Interviewer: The target is the sulfurtransferase TusA from Pseudomonadota.

Target sequence: MTDSSQIMLNPALLSDDAFCQDWGLFRSGEHNNLNINAQIEHYVDGKGLACPMPLLKLKMALKKTALGHAVYVTATDPNSKRDIAAFCQHAGYTLVQHTSITPSENTTDTIFHSIITKNC

Starting binder sequence: DRLELLANVYISDRELEKFLEQLADFFKDNDPNVRKEAKRALRSLKKGARQAVMITKDEDGDDILFIIEREGDRFRVRIYEIQ

Modelled complex:
């Protein structure tokens, strides 16, 4: 168990039902190499959005995110997962990603979770 | 004016309408005309226009510029913030 398993949250997020549901899915997964040492300040619900909408929303959230804090994004479009990764690599931001599956009445949904730390 | 690149991606022809609808939904509270502008852009591109340009505002009042350009069987979407 590494100390990176300790993730701090902006308390205001606890009143957001979509955040709580998505965060619950993230936390229920196995995270042996989770390396997050920052407060999650903002949440972006990008589920059901086509690329590049989740990336656009992420960048707008990052504008109002304090240095050293993080944005948590969920998406269902695999192109958005790639776009977020490419953006973080170019910008030098720390990125943690996790994929979870959420069954639905008619389909099984795959959710891509991303945690981006604004470290510069 | 200074332009900050927010996105530079390709979307398929079949994804164009969904993208423009979601763009309009995201900015609707900041720009009451964005849905009309998105519908106009969609109609133009469906009729074969090579390019559509849209400007809207984010929650801070900054201008957000969208350039949607046909490249073969796909669209190149570039999004800028104007400062």
């Amino acid at each position: 168990m590494t100390d990176s398993s300790q993730i701090m949250l902006n308390p205001a997020l606890l009143s957001d039902d979509a955040f709580c549901q998505d965060w619950g899915l993230f936390r229920s997964g196995e995270h042996n190499n989770l390396n997050i040492n920052a407060q999650i300040e903002h949440y972006v619900d990008g589920k059901g959005l086509a690329c590049p909408m989740p990336l656009l929303k992420l960048k707008m959230a990052l504008k109002k995110t304090a240095l050293g804090h993080a944005v948590y994004v969920t998406a269902t479009d695999p192109n958005s997962k790639r776009d977020i990764a490419a953006f973080c690599q170019h910008a030098g931001y720390t990125l943690v990603q996790h994929t979870s599956i959420t069954p639905s009445e008619n389909t099984t949904d795959t959710i891509f979770h991303s945690i981006i730390t604004k470290n510069c | 004016d200074r332009l900050e690149l927010l996105a530079n991606v390709y979307i398929s022809d079949r994804e164009l309408e969904k993208f423009l609808e979601q763009l309009a939904d995201f900015f609707k509270d900041n720009d009451p005309n964005v849905r009309k502008e998105a519908k106009r852009a969609l109609r133009s591109l469906k009729k074969g226009a090579r390019q559509a340009v849209m400007i809207t505002k984010d929650e801070d009042g900054d201008d957000i510029l969208f350039i949607i350009e046909r490249e073969g069987d796909r669209f190149r979407v570039r999004i800028y913030e104007i400062q």

Designer: All structures and effects of edits discussed here are computed predictions, not measurements.

Interviewer: What does the binder edit K18L do?

Designer: K18, in the binder's first helix, rests against target A50. With leucine, predicted affinity is about the same, so the edit is not kept. L18 only grazes A50, which suggests that this contact contributes little.

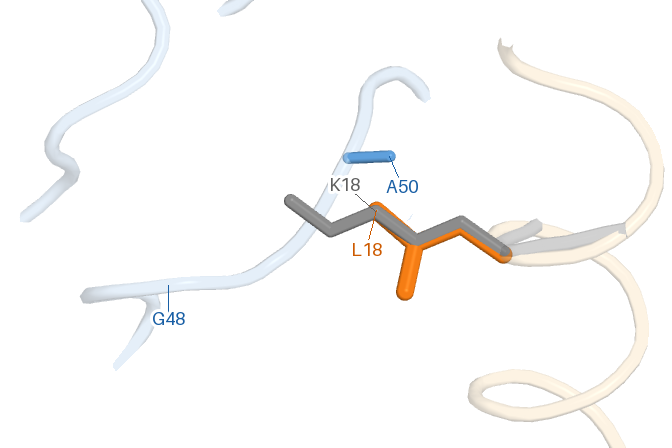
Binder edit K18L beside target G48 and A50, with the old side chain gray, the new one orange and target residues blue. Only one of the repeated predictions is pictured each time, with dashes for its possible hydrogen bonds; the discussion ignores those that don't recur across predictions.

Interviewer: What about A7L, in the first strand?

Designer: A7 sits against target P52. Predicted affinity hardly moves, and alanine stays. Leucine reaches target L55 and L56 as well as P52, but binder L5 loses its backbone hydrogen bond to target K59, and binder V9 and F26 leave target C51 and L56, respectively. Gains and losses may cancel.

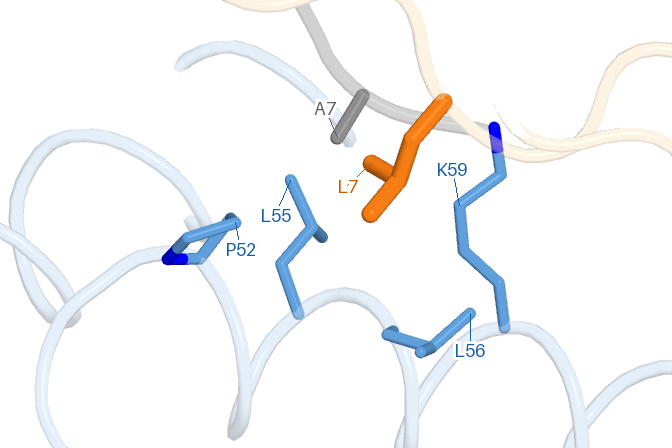
Binder edit A7L with target P52, L55, L56 and K59.

Interviewer: And F19Y together with F27V?

Designer: Both lie in the first helix, F19 against target P52 and M53, and F27 against target L56. This mutant is expected to be a much weaker binder. It has no reliable placement on the target, so new contacts cannot be read. Adding a hydroxyl at one position and removing a ring at the other could both disturb nonpolar packing.

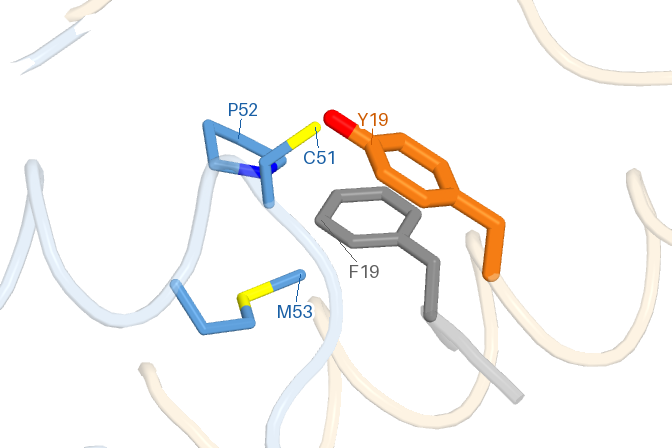
Binder edit F19Y with target C51, P52 and M53.

Interviewer: How does I11V with F27K fare?

Designer: I11, in the first strand, brushes target C51, while F27 meets target L56. Predicted affinity decreases. V11 still brushes C51, but K27 finds no stable partner, and binder F26 also loses L56. Putting a charge beside a nonpolar patch is the likelier cause, although the edits are not separated.

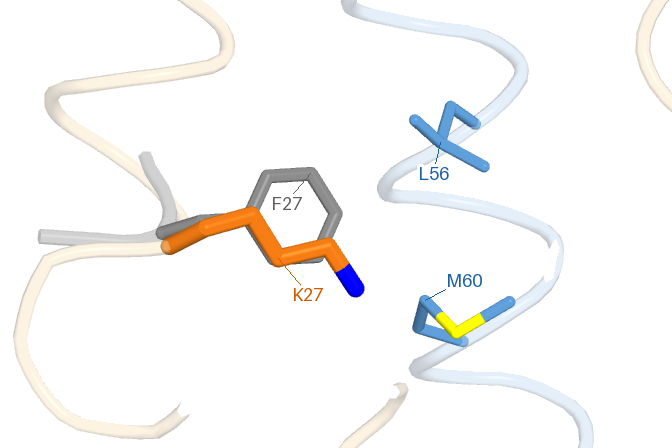
Binder edit F27K with target L56 and M60.

Interviewer: What happens with L42I and E81D?

Designer: L42, in the second helix, has no consistent target contact, and E81, in the fourth strand, forms a salt bridge with target K63. Predicted affinity is lower. I42 stays off the interface and D81 keeps the bridge, but binder D60 loses its own bridge to K63. The shorter acid may rearrange this charged cluster, or I42 may alter the fold.

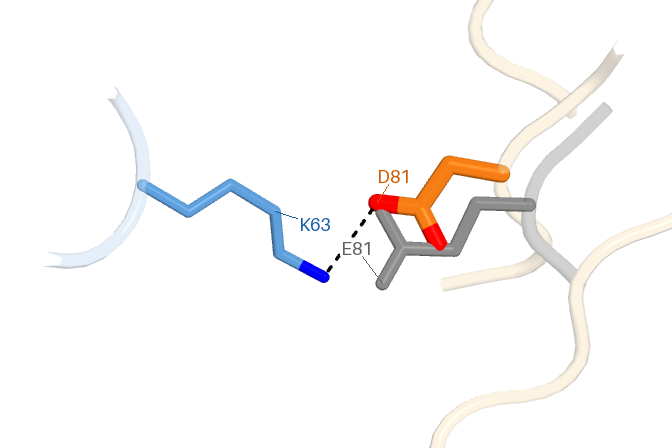
Binder edit E81D with target K63.

Interviewer: What about E15M with F19W, both in the first helix?

Designer: E15 lies near the similarly charged target D77, and F19 covers target P52 and M53. The mutant is expected to be a weaker binder. M15 makes no lasting contact, W19 keeps both partners, and binder K18 slips off target A50. Tryptophan's bulk may cost more than removing the repulsion gains, but neither edit is isolated.

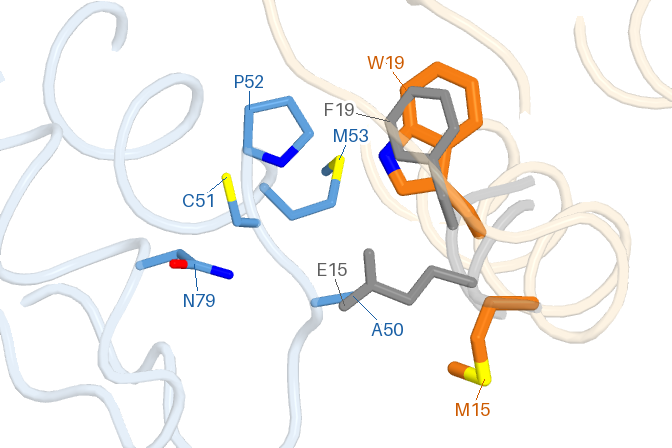
Binder edits F19W and E15M with target A50, C51, P52, M53 and N79.

Interviewer: And K18V?

Designer: This again replaces the lysine lying on target A50. Predicted affinity is essentially unchanged, and lysine stays. Like leucine, valine only skims A50, another sign that this packing is dispensable.

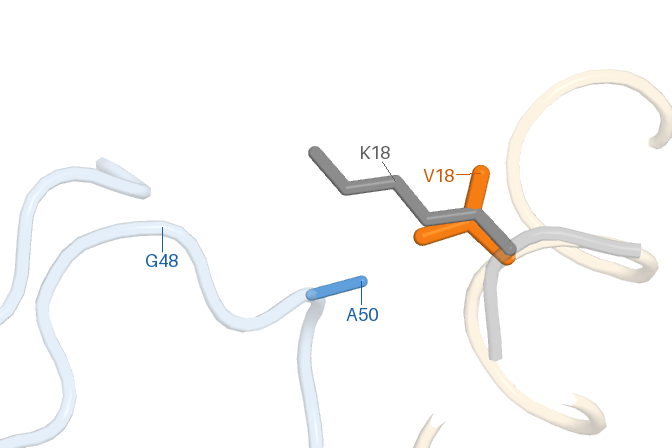
Binder edit K18V with target G48 and A50.

Interviewer: What does F27P do?

Designer: It removes the aromatic ring that meets target L56, and predicted affinity decreases. P27 does not engage the target, and binder L5 and L6 lose their backbone hydrogen bonds to target K59. Binder E4, E15 and L23 gain contacts with target K59, N79 and M53, respectively. Proline probably distorts the helix and shifts the binder's seating.

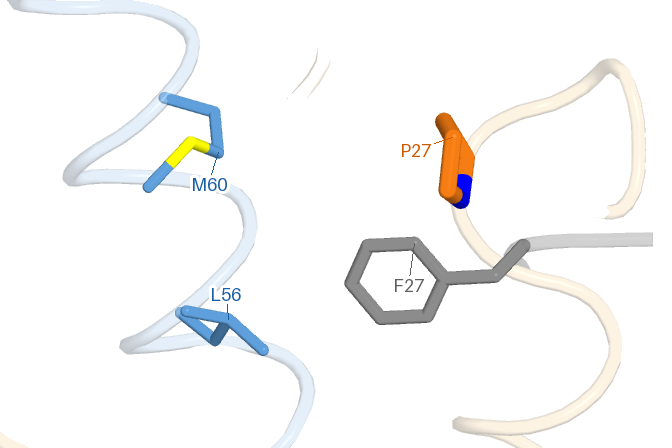
Binder edit F27P with target L56 and M60.

Interviewer: How about Q22V, in the same helix?

Designer: Q22 hydrogen-bonds to the backbone of target G48 and A50 and leans on target L49. Predicted affinity is far lower, and no dependable binding arrangement emerges. Valine's side chain cannot make those hydrogen bonds, which probably anchor the helix to this target loop.

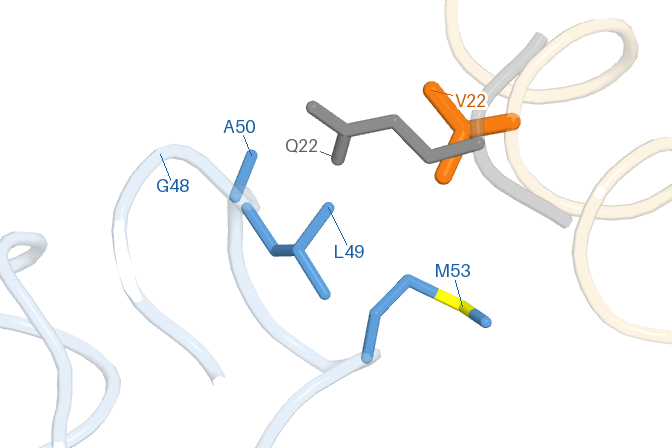
Binder edit Q22V with target G48, L49, A50 and M53.

Interviewer: What comes of F19L with L23N?

Designer: F19 contacts target P52 and M53, while L23, a helical turn away, lightly touches M53. Predicted affinity decreases sharply. The binder's position is too uncertain to assign contacts. Losing the ring and adding a polar neighbour may leave target M53 poorly covered, though either edit could dominate.

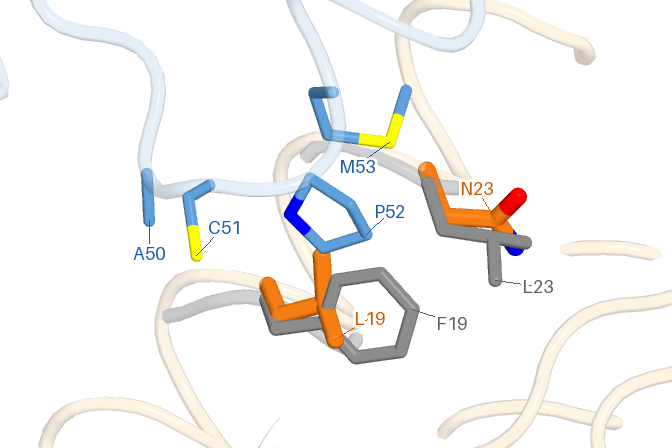
Binder edits F19L and L23N with target A50, C51, P52 and M53.

Interviewer: And D60K with E81D?

Designer: Binder D60, in a loop, and E81 both form salt bridges with target K63. This is expected to be a weaker binder. D81 keeps its bridge, K60 has no stable partner, and binder L5 and L6 lose their backbone bonds to target K59. A positive charge near K63 is plausibly unfavorable, but E81D also appears in an earlier setback and may contribute.

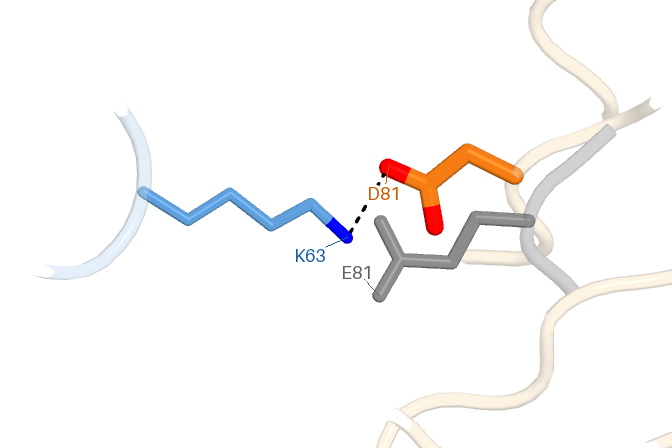
Binder edit E81D next to target K63.

Interviewer: What about F27Y alone?

Designer: It adds a hydroxyl to the ring resting on target L56. Predicted affinity is lower. Y27 makes only marginal contact with L56, suggesting that this spot tolerates polarity poorly, in line with the lysine mutant.

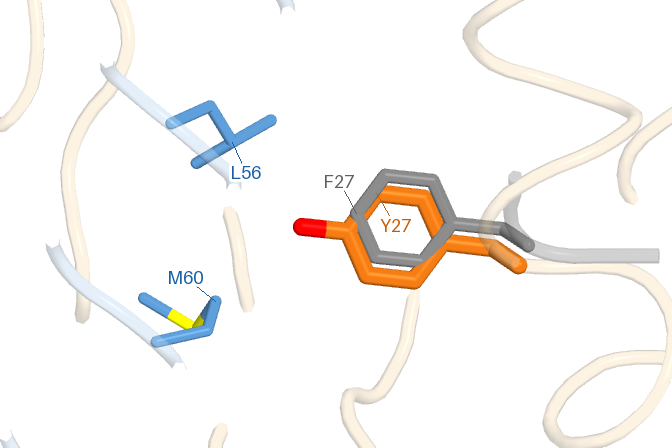
Binder edit F27Y with target L56 and M60.

Interviewer: How does Q22L turn out?

Designer: It replaces the glutamine bonded to the backbone of target G48 and A50. The mutant is expected to be a far weaker binder, and it cannot be placed with confidence. Since valine behaves alike, the amide's hydrogen bonds probably matter more than filling the space.

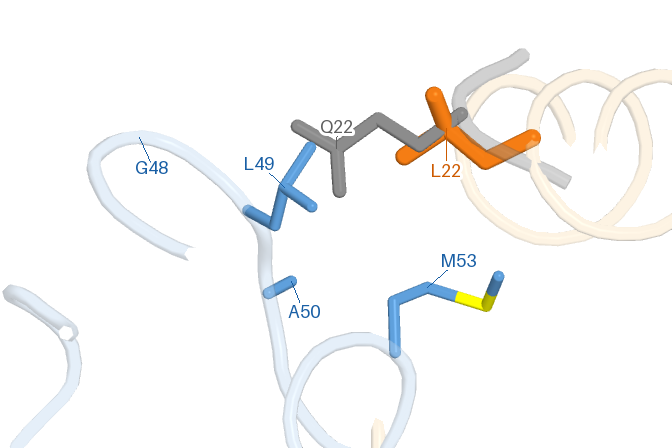
Binder edit Q22L with target G48, L49, A50 and M53.

Interviewer: The starting sequence is still the best design so far. What about K18R with E81F?

Designer: K18 lies on target A50, and E81 pairs with target K63. Predicted affinity increases, and both edits are carried forward. R18 keeps A50 and adds a hydrogen bond to the backbone of target G48, while F81 lies against target M60 and K63. Binder E4 gains a salt bridge to target K59, and binder E15 a hydrogen bond to target N79. Binder L5 and L6 lose their backbone bonds to K59, and binder A7 leaves target P52. Arginine's bond, the added nonpolar packing or both could explain the gain.

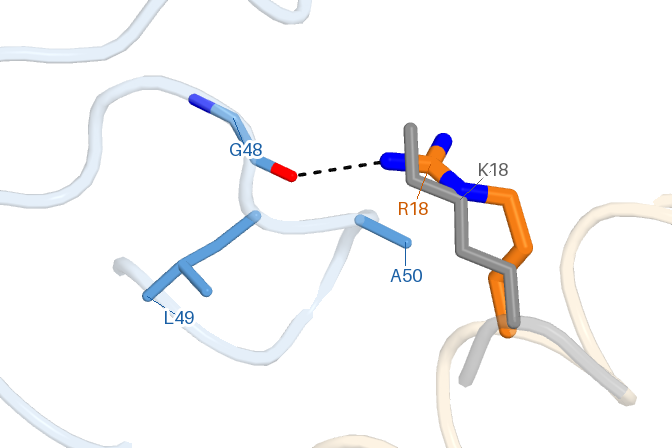
Binder edit K18R with target G48, L49 and A50.

Interviewer: On that background, what does E15Q do?

Designer: E15 now hydrogen-bonds to target N79 but remains near the negative target D77. Predicted affinity is much higher, making this the best design so far. Q15 only brushes target A50, D77 and N79. Binder L6 gains target L55, and binder A7 and I79 gain target P52, while binder F27 and E59 leave target L56 and K64, respectively. Relief of charge repulsion likely lets the binder settle better. The earlier E15M also removes the charge, but F19W may mask any benefit there.

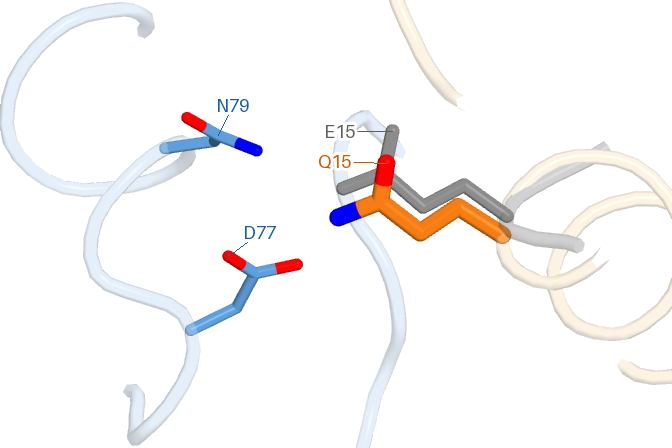
Binder edit E15Q with target D77 and N79.

Interviewer: What about adding L6F and V9Y, in the first strand?

Designer: In the best design so far, L6 nestles among target L55, L56, K59 and F87, and V9 touches target C51, P52 and D83. Predicted affinity decreases greatly. F6 keeps the same partners, but Y9 loses D83. Binder E4, A7 and Q22 lose target K59, P52 and M53, respectively, although binder F27 and E59 regain their earlier partners. One or both larger rings may crowd the strand out of position.

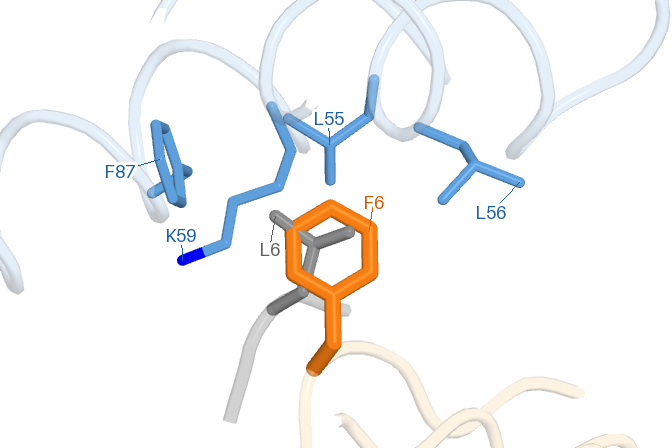
Binder edit L6F with target L55, L56, K59 and F87.

Interviewer: And L5F with F81D?

Designer: L5, in the first strand, now has no persistent target contact, while F81 rests on target L56, K59 and M60. This mutant is expected to be a much weaker binder. F5 remains unengaged, D81 bridges to target K63, and binder L6 loses target L55, L56 and F87. A salt bridge seems a poor substitute for the ring's packing, though L5F may share responsibility.

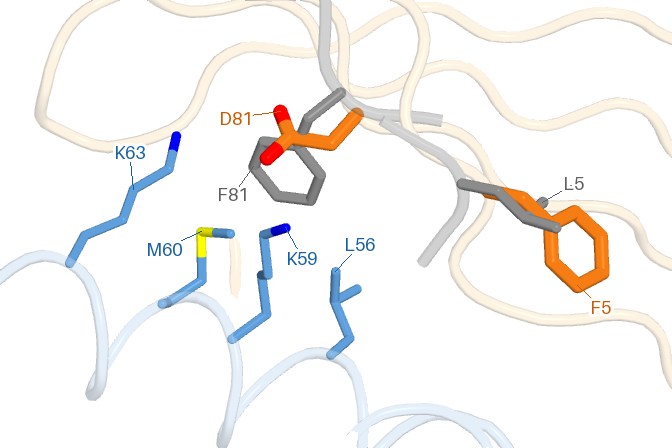
Binder edits F81D and L5F with target L56, K59, M60 and K63.

Interviewer: How does L6V with I64M fare?

Designer: L6 contacts target L55, L56, K59 and F87, and I64, in the third strand, grazes target M60. Predicted affinity is far lower. V6 no longer reaches L55 or F87. M64 meets target L56 as binder F81 loses it, and binder Q22 and I79 lose target M53 and P52, respectively. Valine may underfill its site, and methionine may displace F81.

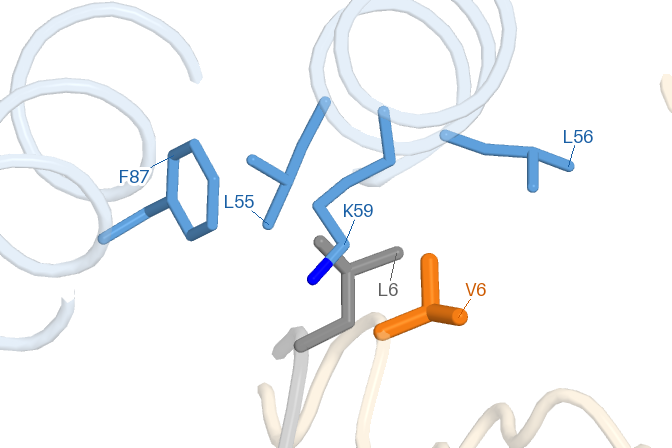
Binder edit L6V with target L55, L56, K59 and F87.

Interviewer: Which design is best overall?

Designer: The one carrying E15Q, K18R and E81F. It is expected to be a much stronger binder than the start, and its interface is predicted with confidence.

Final binder sequence: DRLELLANVYISDRQLERFLEQLADFFKDNDPNVRKEAKRALRSLKKGARQAVMITKDEDGDDILFIIEREGDRFRVRIYFIQ

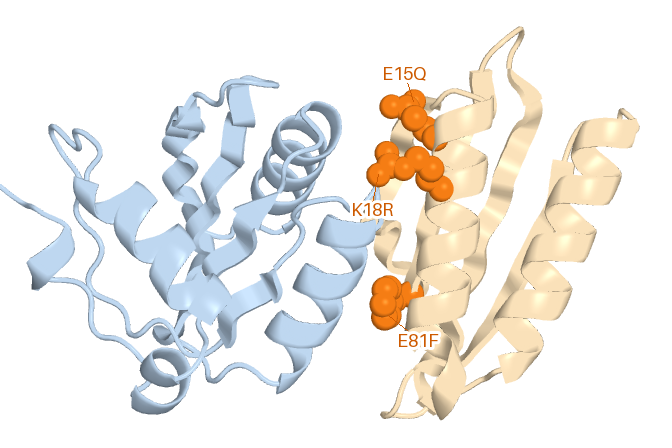
The final complex, with the target pale blue, the binder pale orange and the side chains changed by E15Q, K18R and E81F as orange spheres.

Interviewer: What does this target want from a binder?

Designer: The predictions favor a helix that hydrogen-bonds to the backbone of the target's G48 to A50 loop, above all through binder Q22. Arginine at binder position 18 can add a bond, though that site is tolerant, and neutral glutamine suits position 15 near target D77.

They also favor nonpolar cover for target P52, M53, L55, L56 and M60. Binder F19, L23, F26 and F27 supply it from the helix, and L6, A7, V9, F66, I79 and F81 from the strands. Around that patch, binder E4 pairs with target K59, and binder D58, D60 and D62 with target K63.

The clearest things to avoid in the binder are aliphatic replacements for Q22, a negative charge at 15, and tyrosine or proline at 27. Less certainly, because those edits come in pairs, the predictions discourage replacing F19, resizing L6, reversing the charge of D60 or placing aspartate at 81.